Editing a nanobody against a PAS domain-containing protein from Caulobacteraceae

Target sequence: MLDYLARQYADSDTAVVITDVDFSATGPKILFSNAAAERMTGYAPSEMIGRTPRMLQGAGTTLAARKALARAIRRDDRSTVVIRNYRKNGEPYDCAISVQILRDAAGAPTLALAFEQERPIRAGRRRTFGD

Starting nanobody: QVQLQESGGGSVQAGGSLRLSCVASGSTSSIEIMDWYRQAPGKQRELVAGIFSGGVTFYGDFVKGRFTISRDNAKNTVYLQMDSLKPEDTAVYYCAALVLSPRGPPENYWGHGTQVTVSS

Folding the sequences together gives this model.
């Protein structure tokens, strides 16, 4: 399953990250990331594999966004969640993520696949007062 | 935009079989996953089966080999073959599609659902 999906998405224009399903405090662990994910994050696959996707989060990543992502994964409903991530160079970006849990024929979860797309930044003036 | 139309629902006795179909139309070249979900009254919607554009399949935890998803690329259609049906399989079955685009977020599209009723 992993090798097939890795070949399918290796050169996709969409950023793809595949992890194991150990959602304990130390996981999940990244097993694959593609060239589009490297362009988005600034991390090469060798820098991401073996680490957790939380490596992309930072001070601006809200608890609400983390909870929304966890809920989407638990419900297995593939809903898209926007979360603030950080590139290797520290630049923040908003990331729209859809996660698919992949189960084998016995129904056991084996992989989590994330499709990720950077949201365009807002054009125009910033809100600097509560109007 | 993607439109999804389910068919093949109905009533069957326990131990029977049904085949659901879902036809996709519109911008179908951007579909990365087509899948089936189900929702019984008073329950949360749950994954039944899915298929990637590349042909990899995956299943919900309760399926245990009883259901098979397949695809006919020429018809933009996915099928759910449901065998050994049980009364607990009674639900509305929804087709869904995950669409990727180069410039937008991943988007899920949903069909209207088809009722499956399994009587003992």
């Amino acid at each position: 399953m992993l090798d097939y999906l890795a070949r399918q998405y290796a050169d996709s224009d969409t950023a793809v990250v595949i992890t194991d399903v150990d959602f304990s405090a130390t996981g999940p662990k990244i097993l694959f990331s593609n060239a589009a994910a490297e362009r988005m994050t600034g991390y090469a696959p060798s820098e991401m594999i073996g680490r957790t996707p939380r490596m992309l989060q930072g001070a601006g990543t809200t608890l609400a966004a983390r909870k929304a992502l966890a809920r989407a994964i638990r419900r297995d409903d593939r809903s898209t969640v926007v979360i603030r991530n950080y590139r290797k160079n520290g630049e923040p970006y908003d990331c729209a993520i859809s996660v698919q849990i992949l189960r084998d024929a016995a129904g056991a979860p084996t992989l989590a696949l994330a499709f990720e797309q950077e949201r365009p930044i807002r054009a125009g003036r910033r809100r600097t007062f509560g109007d | 935009q993607v439109q999804l139309q389910e068919s093949g629902g109905g009533s069957v006795q326990a131990g029977g079989s049904l085949r659901l179909s879902c036809v996709a139309s519109g911008s179908t070249s951007s579909i990365e996953i087509m899948d089936w979900y189900r929702q019984a009254p008073g329950k949360q919607r749950e994954l039944v089966a899915g298929i990637f554009s590349g042909g990899v399949t995956f299943y919900g935890d309760f399926v245990k080999g009883r259901f098979t998803i397949s695809r006919d690329n020429a018809k933009n259609t996915v099928y759910l073959q449901m065998d050994s049906l049980k009364p607990e399989d009674t639900a509305v079955y929804y087709c869904a599609a995950l669409v990727l685009s180069p410039r937008g977020p991943p988007e899920n599209y949903w069909g209207h659902g088809t009722q499956v009723t399994v009587s003992s």

The starting design sets CDR2 against a target helix and strands, with its F52 among target L5, Y9, L102, L113 and F115. CDR1 and CDR3 meet target loop residue R78, and CDR3 also lies along the strand bearing F115 and Q117.

Structures and outcomes are computed, not measured: each effect comes from comparing predicted interfaces. Each candidate edits the incumbent, the best nanobody so far. Numbering is sequential along each chain, not an antibody scheme.

Problem: What do I33T in CDR1 and S53N in CDR2 do?

Solution: The predicted effect is neutral, so the start stays. Binder T33 trades packing against target R78 and Q100 for a hydrogen bond to R78, while binder N53 loses the hydrogen bond to target Q8. Gains and losses may cancel.

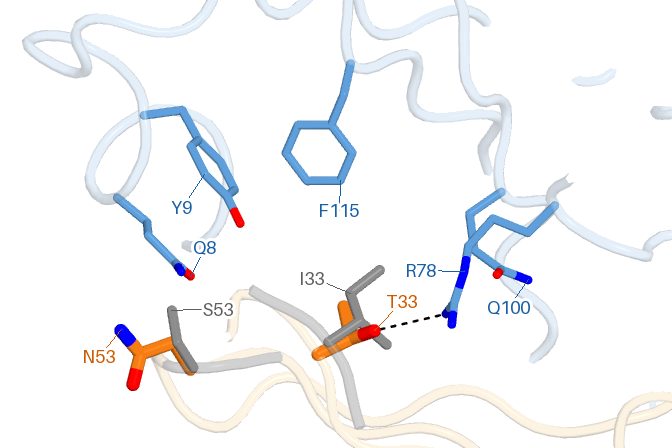
I33T and S53N near target Q8, R78 and Q100, with old side chains gray, new ones orange and target residues blue. Here and below, any dashes link polar atoms that lie close in one sampled model; only those that persist from model to model count as bonds in the text.

Problem: How do G54I and Y59Q, both in CDR2, fare?

Solution: They tie with the incumbent and are dropped. Binder I54 keeps its backbone hydrogen bond to target Y4 and adds packing along the helix, but binder F52 loses target L5 and Y9. Binder position 59 still only grazes target R103.

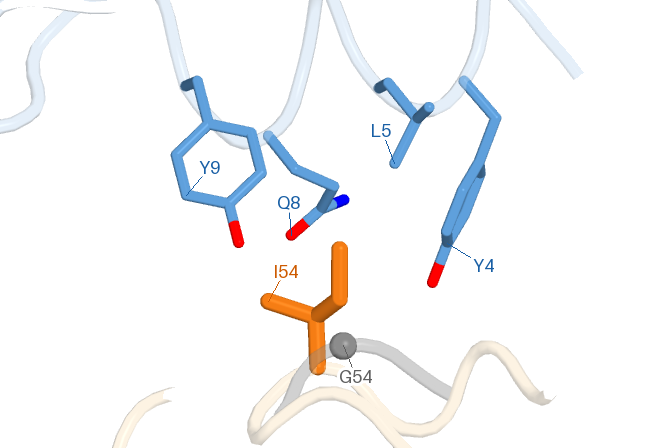
G54I beside target Y4, Q8 and Y9.

Problem: What follows from E32Y, F52W, A96Q and L100F, spread across the CDRs?

Solution: The candidate is far less likely to bind, by the model, and has no reliable pose. Every edit adds bulk, possibly crowding the hydrophobic patch where binder F52 and L100 meet target F115. No single edit can be blamed.

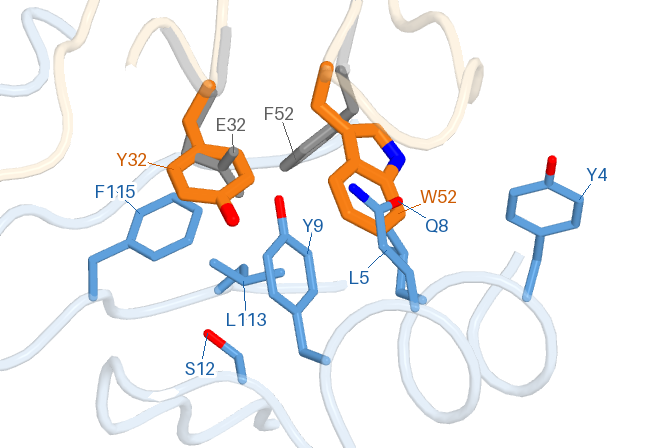
F52W and E32Y, laid onto the incumbent's pose, near target Y9, L113 and F115.

Problem: Do F52H and F58S in CDR2, with L98F and R103K in CDR3, change anything?

Solution: The score is about level, and the incumbent stands. Binder H52 replaces hydrophobic packing with hydrogen bonds to target Y9 and Q100, and binder S58 bonds to the backbone of target R103. Binder F98 adds contact with target S98. Well-placed polar groups can apparently substitute for packing here.

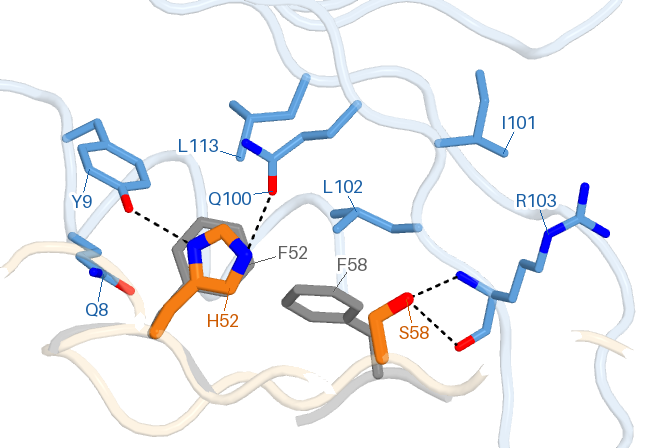
F52H and F58S with target Y9, Q100, L102 and R103.

Problem: What does R103G do alone in CDR3?

Solution: No real change is predicted, and it is not kept. Arginine and glycine both merely brush target Q117, suggesting this side chain contributes little.

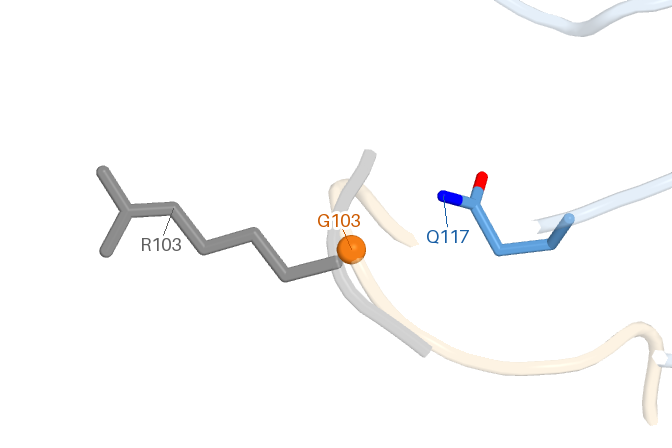
R103G near target Q117.

Problem: How do E32L, I33F and D35T in CDR1 fare with L100I in CDR3?

Solution: They are predicted to destabilize the complex severely, leaving no dependable pose. The edits remove the side chains that hydrogen-bond to target Y9 and form a salt bridge with R78, and put a large ring beside R78. Any of these might matter.

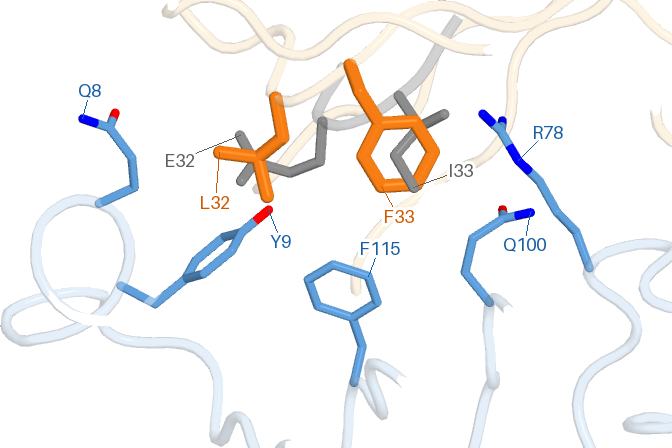
I33F and E32L near target Y9, R78 and Q100.

Problem: What comes of F58G in CDR2 with L98F, G104T and P105D in CDR3?

Solution: The candidate is far inferior by the score. Binder D105 gains a salt bridge to target R119, but binder G58 gives up target Q100 and L102, and binder F52 loses L5, Y9 and L113. Since L98F appeared in an earlier tie, lost CDR2 packing is the likelier cause.

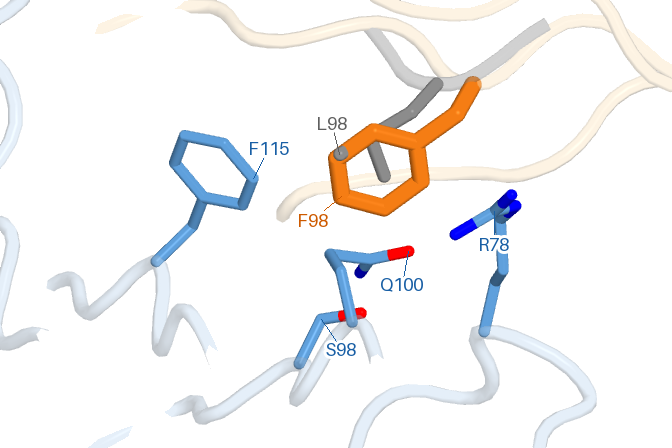
L98F among target R78, S98 and F115.

Problem: What happens with E32Y, G54T, Y59W and P102T?

Solution: The predicted effect is strongly negative, with no trustworthy pose to explain it. E32Y, replacing the glutamate bonded to target Y9, recurs from an earlier large loss, making it a suspect without isolating it.

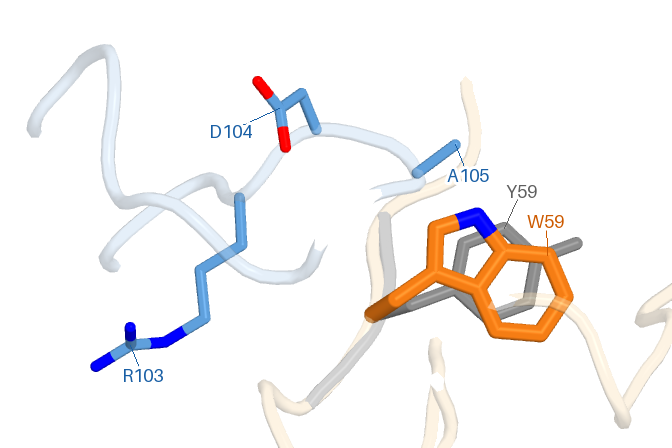
Y59W, laid onto the incumbent's pose, near target R103, D104 and A105.

Problem: How do I33L, Y59F, P102T and N108T compare with the incumbent?

Solution: The model sees a draw, so nothing carries forward. Binder L33 and T108 largely release target R78, while binder F59 gains a backbone hydrogen bond with target R103 and packs against D104 and A105, perhaps compensating. Binder T102 retains the backbone bond to target Q117.

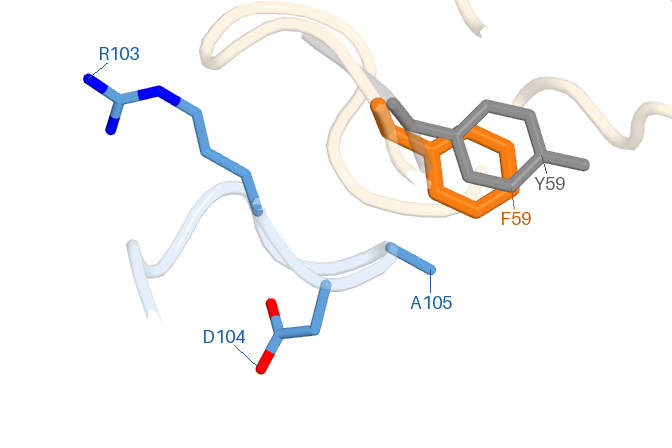
Y59F beside target R103, D104 and A105.

Problem: What do F52Y and V56F in CDR2 do alongside P106V and E107R in CDR3?

Solution: Binding becomes much less likely, by the model, and the pose is uncertain. Binder F52 and V56 both rest against target L5, so enlarging them together may overfill that space, though the CDR3 edits could also contribute.

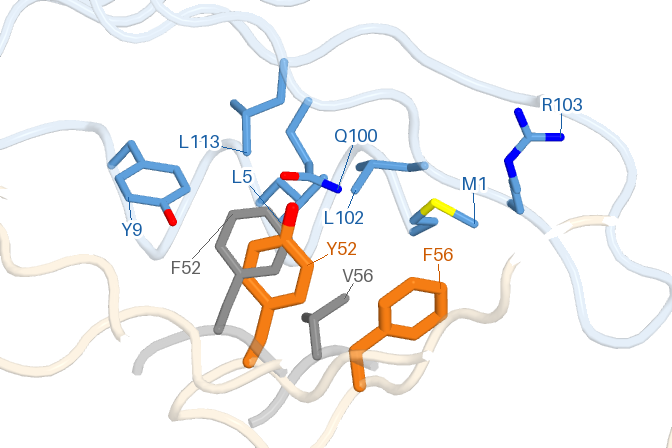
F52Y and V56F near target M1, L5, Y9 and L102.

Problem: What is the effect of P106I in CDR3?

Solution: It is predicted to stabilize the complex and becomes the incumbent. Binder P106 packed against target S98 and F115, with a backbone bond to T80. Isoleucine instead lies along target F115, E116 and Q117, and the backbones of binder I106 and G104 both bond to Q117. A closer fit to this strand plausibly explains the gain.

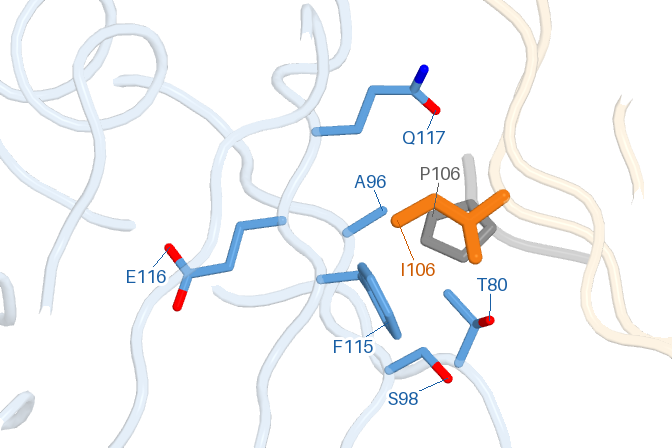
P106I with target T80, S98, F115, E116 and Q117.

Problem: What does L98E in CDR3 do?

Solution: This edit alone has a large negative predicted effect, and no convincing pose remains. Binder L98 packed against target R78 and F115. Although glutamate could pair with arginine, burying its charge beside a phenyl ring probably costs too much.

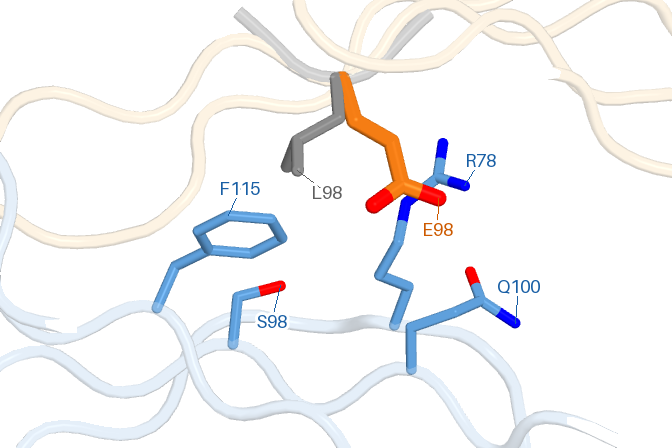
L98E, laid onto the incumbent's pose, near target R78 and F115.

Problem: How do S30G and D35S in CDR1, S53R in CDR2 and the reversal I106P fare?

Solution: The candidate is superior by the score, and all its edits carry forward. Binder S35 hydrogen-bonds to target R78 in place of the salt bridge, framework Y37 gains target D77, and binder P106 regains T80. Binder G30 and R53 make no lasting contact. With proline restored, the advantage over the start belongs jointly to the other three edits.

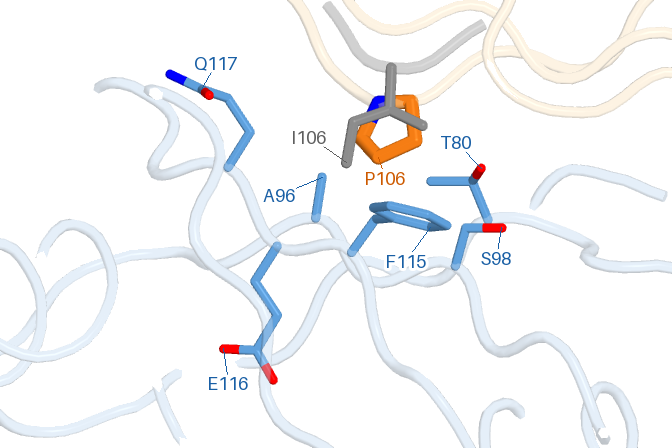
I106P with target T80, A96, S98 and F115.

Problem: What results from I33G, R53K, V56L and A97K?

Solution: The complex is predicted to be greatly destabilized, without a credible pose. Glycine removes binder I33's packing against target R78, Q100 and F115, and binder K97 brings positive charge near R78. Either could hurt, but neither is isolated.

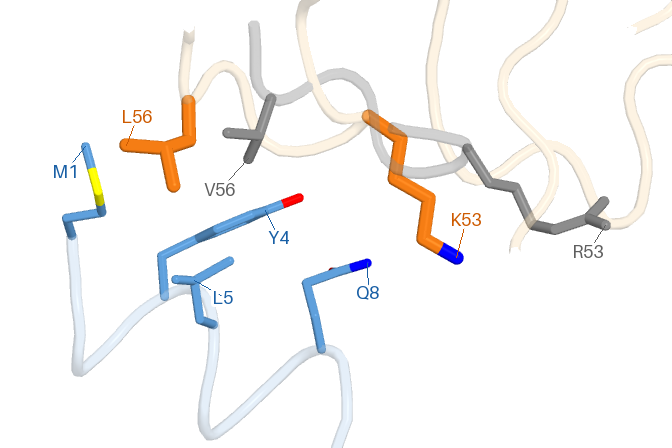
V56L and R53K near target M1, Y4, L5 and Q8.

Problem: What do V56L in CDR2 and R103G in CDR3 do together?

Solution: The predicted effect is positive, giving a new incumbent. Binder L56 keeps target Y4 and L5 but leaves M1, while binder G103 only grazes target Q117. R103G was neutral earlier, which hints that leucine fits the helix better, though the contacts show no obvious gain.

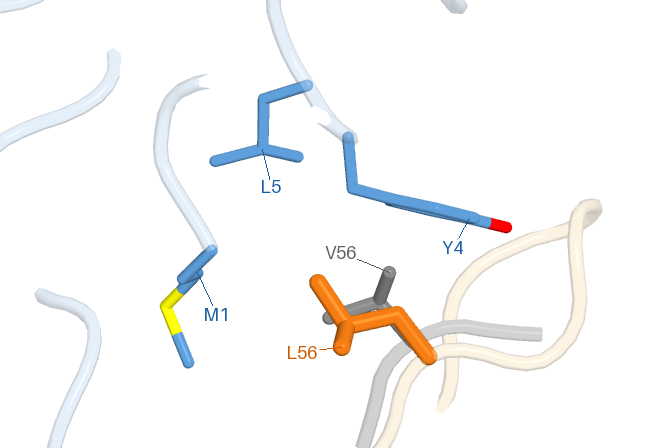
V56L against target M1, Y4 and L5.

Problem: How do L56R and G103D fare at those same positions?

Solution: By the model, this candidate is far less likely to bind. Binder R56 reaches target M1 but loses L5, and binder F52 and G54 lose their contacts with target Y9 and Y4, respectively. Binder D103 hardly meets the target. Charge probably suits the hydrophobic helix face poorly, though the aspartate may share the blame.

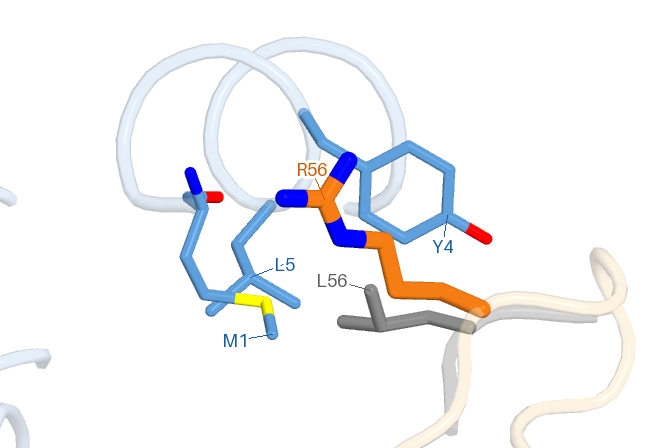
L56R beside target M1, Y4 and L5.

Problem: What about L56V with G103E?

Solution: It is inferior by the score, so the incumbent stays. Binder V56 recovers target M1, and binder E103 has no stable partner. The contacts do not explain the drop, which could reflect the smaller hydrophobic side chain, the added charge or both.

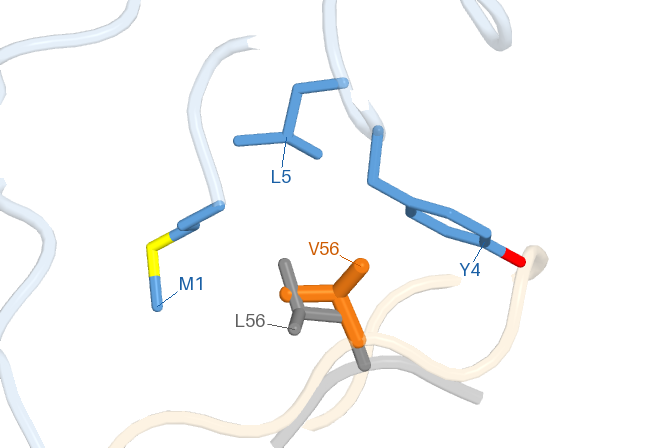
L56V beside target M1, Y4 and L5.

The best design carries S30G, D35S, S53R, V56L and R103G, and is predicted to bind far better than the start.

Final nanobody: QVQLQESGGGSVQAGGSLRLSCVASGSTSGIEIMSWYRQAPGKQRELVAGIFRGGLTFYGDFVKGRFTISRDNAKNTVYLQMDSLKPEDTAVYYCAALVLSPGGPPENYWGHGTQVTVSS

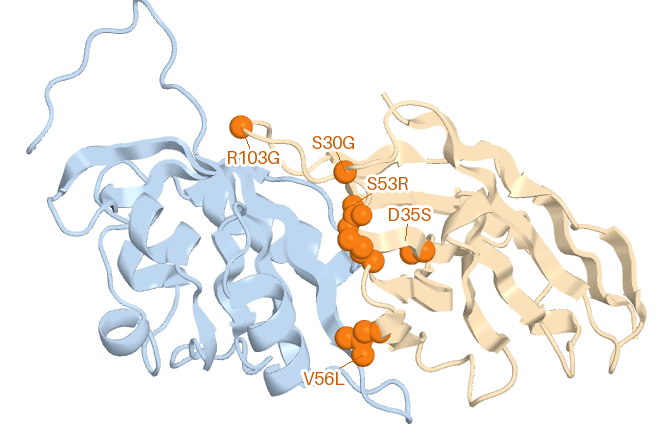
The whole final complex, with the target pale blue, the binder pale orange and side chains that differ from the start as orange spheres.

The predictions favor hydrophobic cover for this target's helix and strands. Binder F52 and L56 cover the helix around target L5, binder F58 meets target Q100 and L102, and binder I33, L98 and L100 gather around target F115. At binder 106, isoleucine beats proline in the starting background, although the best design has proline.

Polar contacts border this patch: binder E32 to target Y9, the binder G54 backbone to target Y4, and binder S35 and N108 to target R78, which appears not to need a salt bridge. Histidine at binder 52 with serine at 58 is tolerated in one combination, without gain.

The clearest thing to avoid is glutamate at binder 98. On weaker evidence from combined edits, the predictions also disfavor replacing binder E32, larger rings at 52, arginine or phenylalanine at 56, glycine at 33 or 58, and acidic side chains at 103.